The target, an EthD domain-containing protein from Actinomycetes: MYDIVVIYRRPADPGAFDRYYRETHVPLVLAIPELVEFIWNKVDSTDPDAPYVIARLTYPDAETAGRASNSPEGLTCSADVANFGQAGSVAYGSERQPVAGR

The starting binder, a nanobody (VHH): EVQLVESGGGLVQPGGSLRLSCAASGVTFDNNVMGWFRQAPGKGREFVATHSREKNTDRTNYADSVKGRFTISRDNAGNSVYLQMNSLRAEDTAVYYCLFRESSRYNPFESTFYWGQGTQVTVSS

Modelled complex:
């Protein structure tokens, strides 16, 4: 499994961010081909420098994640970040390291 | 550092044609995607077409709204991408932005898009 983790900085208007993300961005993410799992978490912190949202997109492997990210649906998602993520965002691809016995 | 320069926009009547060009500099020629998004007033940027290059294999993709009317192509050197727009409609009116993204197996989620300055296309009778 291969995870893409997207970290968003705190926006000027969190309510507008949440509404846009839930109503517009999430449907775009769910249209991405070969996506295995998608979740988004609201960071539980009052620190103004803490991230606001952490999202995780799971794919079968890195090659599939790359192909999906460069699909029309994947590019549309990346371009859509300009509509709600103006405070900043960063993304990392990561290869899952399973832990035995759990 | 990648820089993108668009040209070819203008005013055209419905049913008319335009050809957009985008020249890239500072490009690595391995795996990459070039293409076009557009932005109408008061809306977000919308996917139009892409030309993906991976291991000398090229793929094109189109938004449903432009299929059969628009054709994306890339020159042999791969530094320029073109959008031939035929049978233009009022709803095609927008600023058209060239994009570039490097395709990587080790960082498949792009954290840096390169955008051009945009070129205005206006379809009006």
């Amino acid at each position: 499994m291969y995870d893409i983790v997207v970290i968003y900085r705190r926006p000027a208007d969190p309510g507008a961010f949440d509404r846009y993300y839930r109503e517009t961005h999430v449907p775009l993410v769910l249209a991405i081909p070969e996506l295995v799992e998608f979740i988004w978490n609201k960071v539980d912190s009052t620190d103004p420098d803490a991230p606001y949202v952490i999202a995780r997109l799971t794919y079968p492997d890195a090659e599939t994640a790359g192909r999906a990210s460069n699909s029309p649906e994947g590019l549309t998602c990346s371009a859509d970040v300009a509509n709600f993520g103006q405070a900043g965002s960063v993304a990392y691809g990561s290869e899952r390291q399973p832990v035995a016995g759990r | 550092e990648v820089q993108l320069v668009e040209s070819g926009g203008g005013l055209v009547q419905p049913g008319g044609s335009l050809r957009l060009s985008c020249a890239a500099s500072g490009v690595t020629f391995d795996n990459n995607v070039m293409g076009w998004f557009r932005q109408a007033p008061g809306k977000g940027r919308e996917f139009v077409a892409t030309h993906s290059r991976e291991k000398n294999t090229d793929r094109t993709n189109y938004a449903d709204s432009v299929k059969g009317r628009f054709t994306i192509s890339r020159d042999n050197a791969g530094n320029s991408v073109y959008l031939q727009m035929n049978s233009l409609r009022a709803e095609d009116t927008a600023v058209y932005y060239c994009l570039f993204r490097e395709s990587s197996r080790y960082n498949p989620f792009e954290s840096t898009f390169y955008w051009g300055q945009g070129t205005q296309v206006t379809v009006s009778s």

The site combines a helical stretch of the target, from A62 to A79, with strand residues Y2, I4 and A91 to G93. Much of it is small or nonpolar, with S69, N70, T76 and S78 offering polar side chains. At the start, the nanobody's framework rests on target P72, L75, T76 and A79, while its CDR3 loop reaches both the helices and the strands. Numbering runs sequentially along each chain, without an antibody scheme. All structures and binding changes here are computed by a model, and none is measured.

The first mutant changes S to N at position 52 in CDR2, and R to Q at 101 and R to Y at 105 in CDR3. Predicted binding is reduced. Binder R101 had hydrogen bonded to the backbone of target S69, while the other two residues only grazed the target. Shorter glutamine may miss that bond, but the mutant has no reliable pose to check.

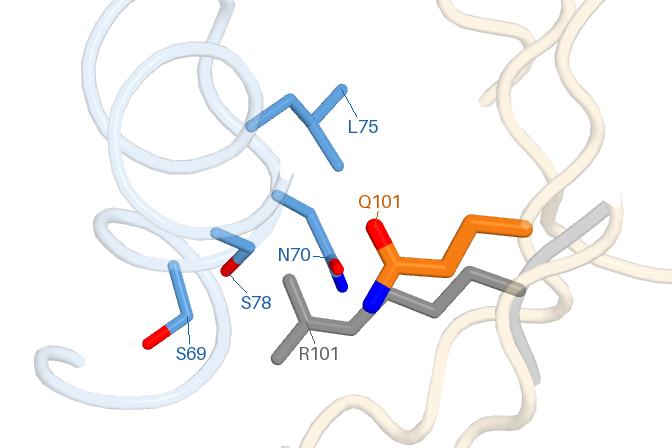
R to Q at position 101 near target S69, N70, L75 and S78, with the old side chain gray, the new one orange and target residues blue. Here and below, any dashes link polar atoms that lie close in one sampled model; the text counts only contacts that most of the models share.

Changing V to I at position 33 in CDR1, K to G at 55 in CDR2 and S to P at 111 in CDR3 is predicted to be roughly neutral. Isoleucine sits against target N70 as valine did, and neither of the other new residues holds a contact. Binder T50 loses touch with target L75, and the starting design stays the running best.

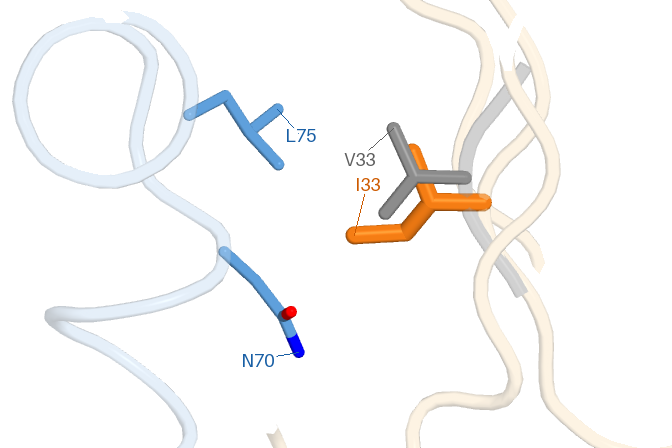
V to I at position 33, with target N70 and L75.

With F to Y at position 109 and E to Q at 110, both in CDR3, predicted binding is essentially unchanged. The phenylalanine lay against target I4, V6 and A91, and the tyrosine keeps only I4. The glutamine picks up target V90, so a loss and a gain may cancel.

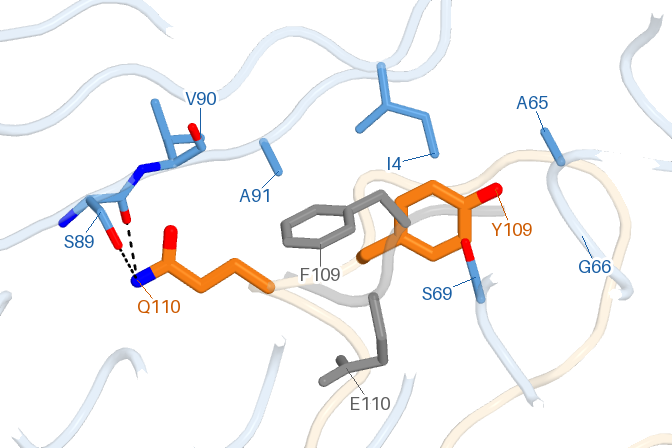
F to Y at position 109 and E to Q at 110, with target I4, S69, V90 and A91.

Next come V to I at position 33, K to R at 55 and, in CDR3, S to T at 103. Predicted binding is greatly improved, and this mutant becomes the running best. Binder I33 now reaches target L75 as well as N70, R55 makes no lasting contact, and T103 gives up the serine's hydrogen bond to target N70.

The nanobody also settles differently. Its R101 trades the backbone of target S69 for a bond to N70, its N107 bonds to the backbone of target A91, and its F109 nestles among target Y2, I4, A65, G66, S69 and G93. This new seating plausibly explains the gain, though no single replacement can take the credit.

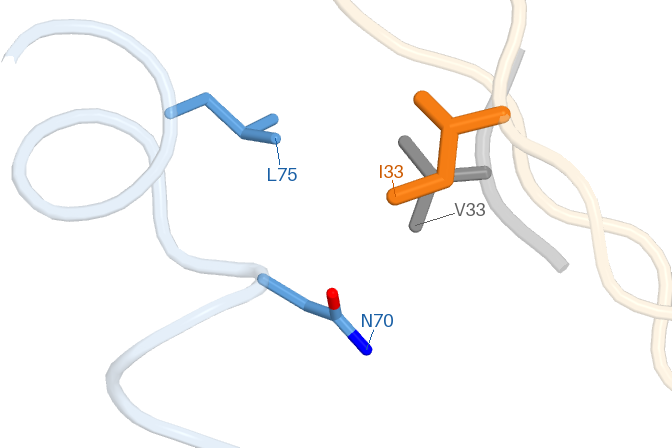
V to I at position 33, beside target N70 and L75.

Combining I to M at position 33, F to I at 109 and F to V at 113 in CDR3 is computed to be highly unfavorable. Methionine keeps the contacts with target N70 and L75. Binder I109, however, holds none of the old ring's partners, and V113 merely brushes the helix where phenylalanine covered target S78 and A79. The pose moves and binder N107 loses its backbone bond. These smaller, branched side chains seem poor substitutes for broad rings.

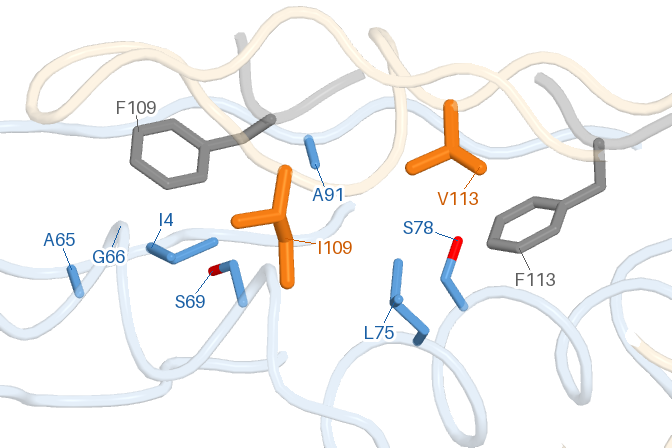
F to I at position 109 and F to V at 113, with target I4, G66, S69, L75 and S78.

Predicted binding is sharply reduced by I to T at position 33, F to L at 109 and F to W at 113. The model cannot place this mutant with confidence. All three original side chains lay against the target, so less nonpolar surface at 33, a missing ring at 109 or extra bulk at 113 could each matter.

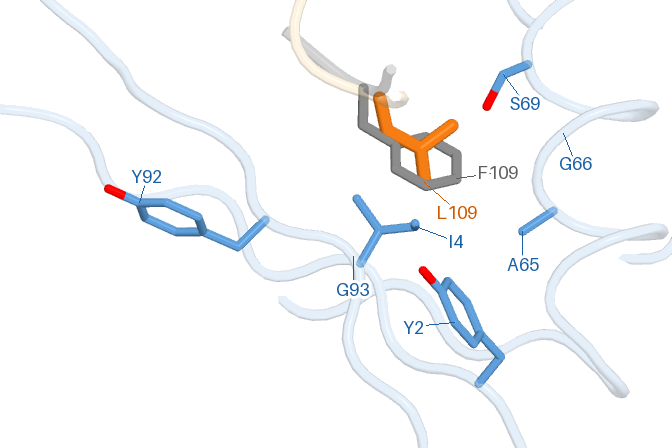
F to L at position 109, with target Y2, I4, G66, S69 and G93.

The pairing of E to D at position 110 with F to G at 113 is predicted to be deleterious. The glutamate only skimmed target A91, whereas the phenylalanine covered target S78 and A79, and neither new residue keeps a contact. The nanobody shifts, pulling its N107 off target A91 and Y92. Removing the ring is the likelier cause, though it is not tested alone.

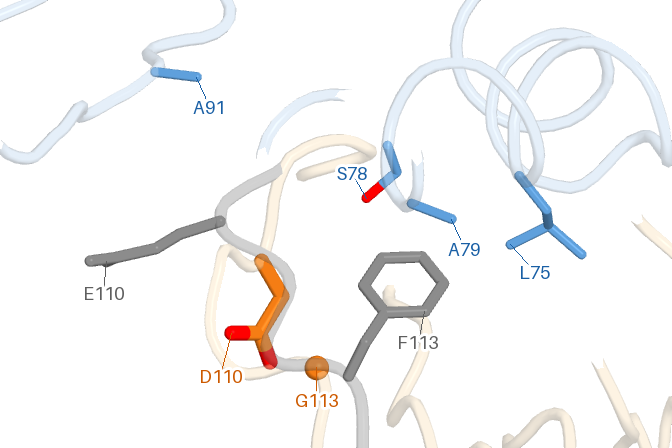
F to G at position 113 and E to D at 110, with target L75, S78, A79 and A91.

Another mutant carries R to D at position 101, F to L at 109 and F to Y at 113. It is predicted to be strongly deleterious and yields no dependable pose. Aspartate is short and cannot donate the hydrogen bond that arginine gave target N70, and both phenylalanines change too, so the cause remains open.

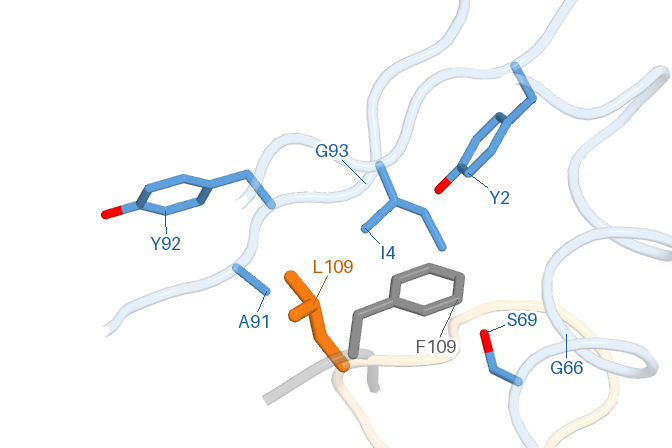
F to L at position 109, shown with target Y2, I4, S69, A91 and G93.

On its own, S to E at position 52 is computed to be unfavorable. The serine had no stable contact, and the glutamate only just reaches target N70. Meanwhile the pose shifts, separating binder N107 from the backbone of target A91 and binder F109 from target S69. In this setting the longer, charged side chain appears to disturb more than it adds.

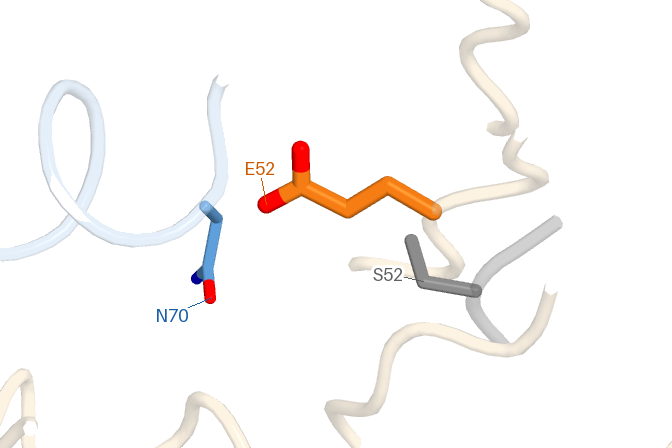
S to E at position 52, with target N70.

With I to F at position 33 and F to D at 113, predicted binding is reduced. The new ring at 33 touches target N70 and L75, just as isoleucine did. Aspartate at 113 leaves target S78 and A79, and binder R101 redirects its hydrogen bond from target N70 to S78. A small, charged group is probably ill suited to covering this patch of helix.

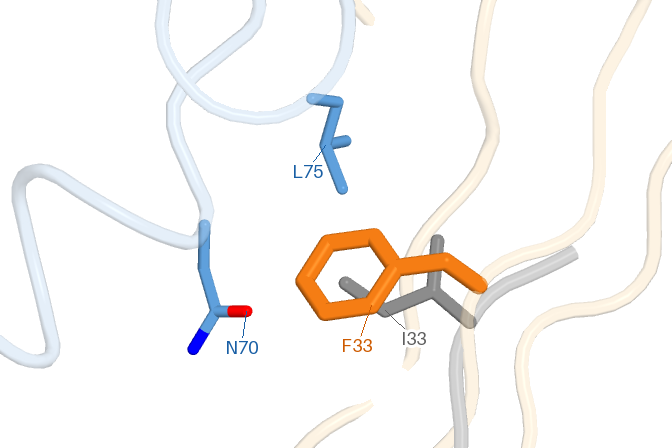
I to F at position 33, with target N70 and L75.

The set of I to Y at position 33, F to T at 109 and F to I at 113 is computed to be very unfavorable. Binder Y33 bonds to the backbone of target N70 but loses L75. Binder T109 bonds to target Y2 but loses G66, S69 and G93, and I113 keeps only target S78. The pose shifts and binder N107 lets go of the strand. The new hydrogen bonds apparently cannot repay the lost packing.

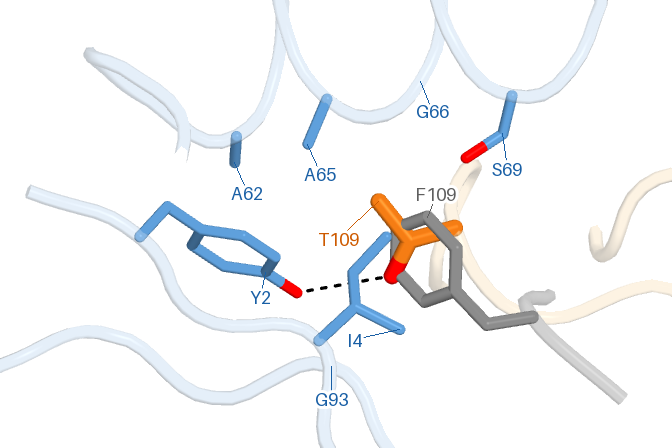
F to T at position 109, with target Y2, I4, A65, G66, S69 and G93.

The single replacement F to Y at position 109 is predicted to be beneficial, giving a new running best. The ring stays against target Y2, I4, S69 and G93, exchanges A65 for A91, and now hydrogen bonds to the backbone of target G66. Tyrosine thus adds a polar anchor while preserving aromatic packing. It brought no gain earlier, alongside Q110 in the starting design, so its value likely depends on its neighbors and on how the loop sits.

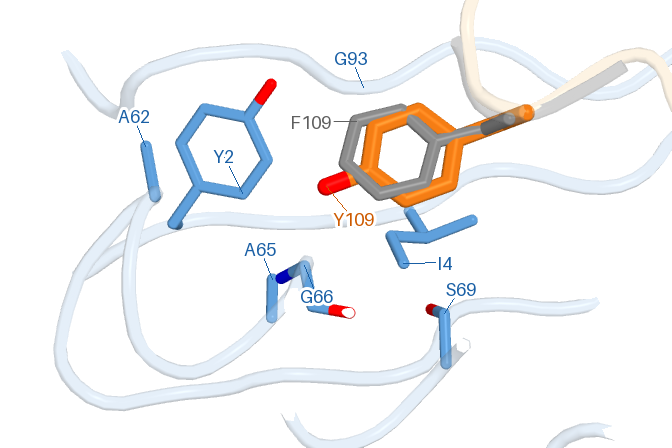
F to Y at position 109, with target Y2, I4, G66, S69 and G93.

When S to E at position 52 is joined by S to V at 111, predicted binding is improved, and both are carried into the running best. Where serine held no contact, binder E52 lies against target N70 and hydrogen bonds to it, a natural match of carboxylate and amide. Position 111 stays clear of the target, and binder Y109 loses target S69. Since glutamate was computed to be unfavorable before, Y109 or V111 may help it find this geometry.

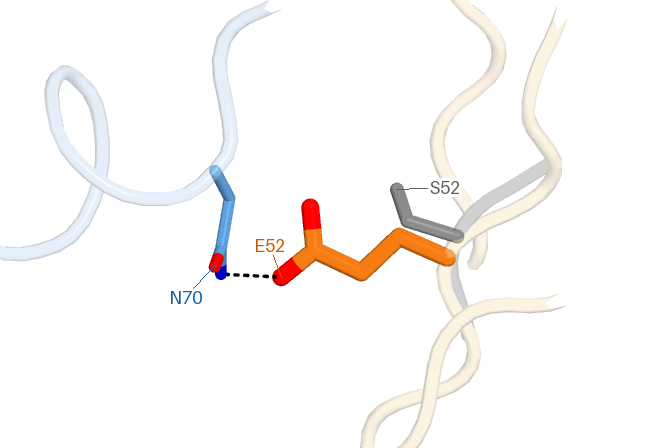
S to E at position 52, next to target N70.

Replacing T with D at position 50 in CDR2 and E with W at 110 is predicted to be severely deleterious. Threonine rested on target L75, which aspartate hardly reaches, and the tryptophan only grazes target A91 and Y92. As the pose moves, binder E52 and N107 lose their bonds to target N70 and A91. Either a charge beside the leucine or bulk beside the strand could be responsible.

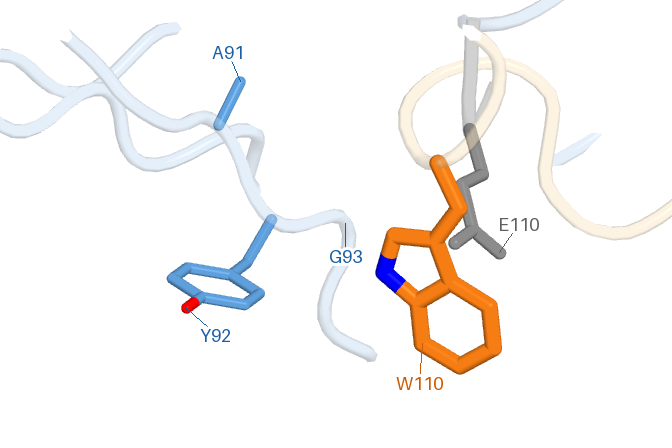
E to W at position 110, with target A91, Y92 and G93 and the old binder laid onto the new pose.

Three CDR3 replacements, T to S at position 103, Y to G at 106 and F to H at 113, are together computed to be highly unfavorable. Positions 103 and 106 have no lasting contact before or after. Histidine retains target S78 and A79 and adds a hydrogen bond to S78, so the contacts do not explain the drop.

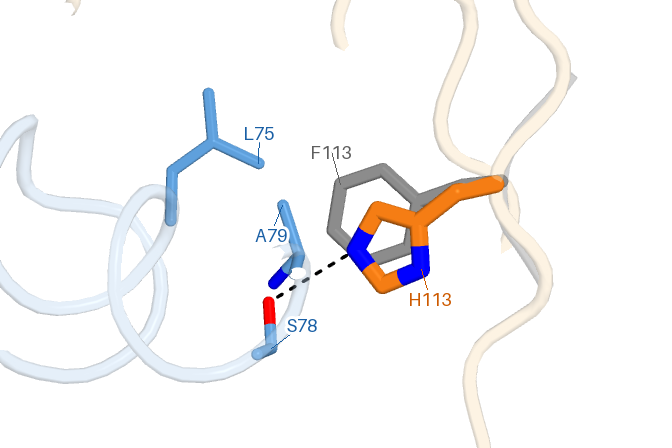
F to H at position 113, with target L75, S78 and A79.

For Y to S at position 109 with F to Y at 113, predicted binding is greatly reduced, and no trustworthy pose emerges. Serine is presumably too small to span target Y2, I4, A91 and G93 while bonding to G66. The added hydroxyl at 113 may contribute as well.

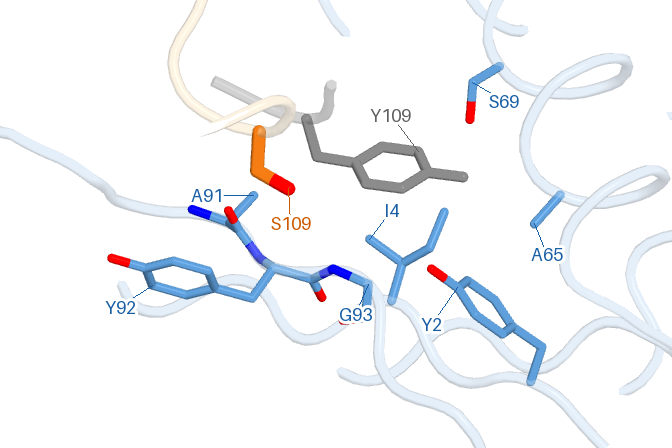
Y to S at position 109, with target Y2, I4, A91 and G93 and the mutant laid onto the earlier design's pose.

Changing R to Q at position 59 in CDR2 leaves predicted binding about unchanged. Neither side chain holds on to the target, which suggests the charge matters little here. The running best keeps its arginine.

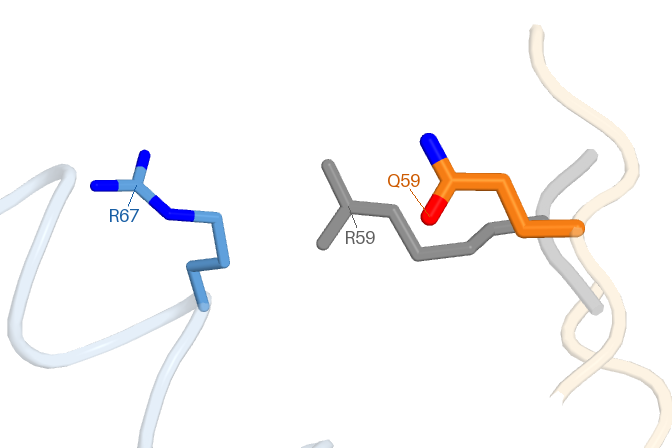
R to Q at position 59, with target R67.

By itself, F to H at position 113 is predicted to be strongly deleterious. Histidine again lies on target S78 and A79, as phenylalanine did, and bonds to S78. This replacement is therefore enough to produce a large drop, although the contacts do not show why. Perhaps burying the more polar ring costs more in lost interactions with water than the bond returns.

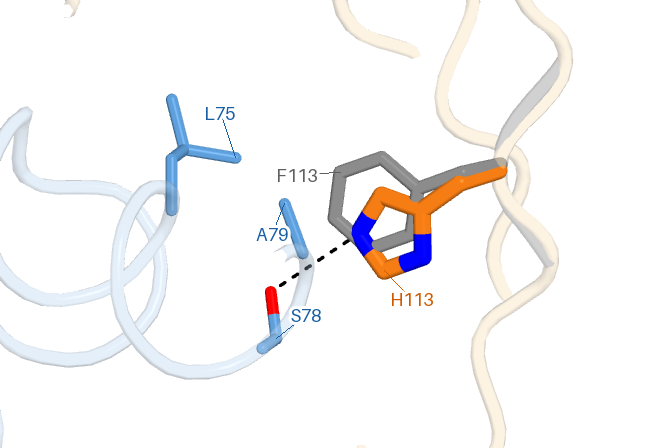
F to H at position 113, beside target L75, S78 and A79.

The best design overall carries I33, E52, R55, T103, Y109 and V111. Its modelled interface is confident, and its predicted binding is greatly improved over the start.

The final sequence: EVQLVESGGGLVQPGGSLRLSCAASGVTFDNNIMGWFRQAPGKGREFVATHERERNTDRTNYADSVKGRFTISRDNAGNSVYLQMNSLRAEDTAVYYCLFRETSRYNPYEVTFYWGQGTQVTVSS

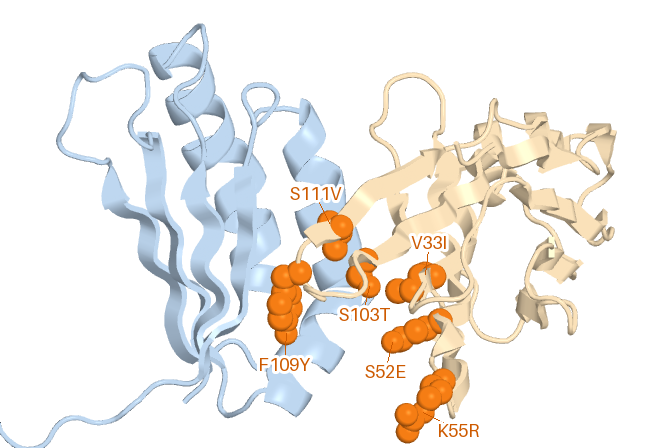
The whole final complex, with the target pale blue, the binder pale orange and side chains that differ from the start as orange spheres.

For this target, the predictions favor two aromatic anchors in CDR3. Binder position 109 needs a ring between the helix and strands, ideally a tyrosine seated to reach the backbone of target G66. Position 113 favors phenylalanine over target S78 and A79. Every mutant that replaced it fared worse, though only histidine was tested alone.

Around those anchors, the favored design bonds to target N70 through binder R101 and, in the right setting, E52, and to the backbone of target A91 through binder N107. Binder I33 and T50 cover target L75, while framework F37, F47 and N61 rest on target T76 and P72. The predictions argue against shrinking either anchor, giving up packing for a hydrogen bond, or shifting the pose so that binder N107 leaves the strand.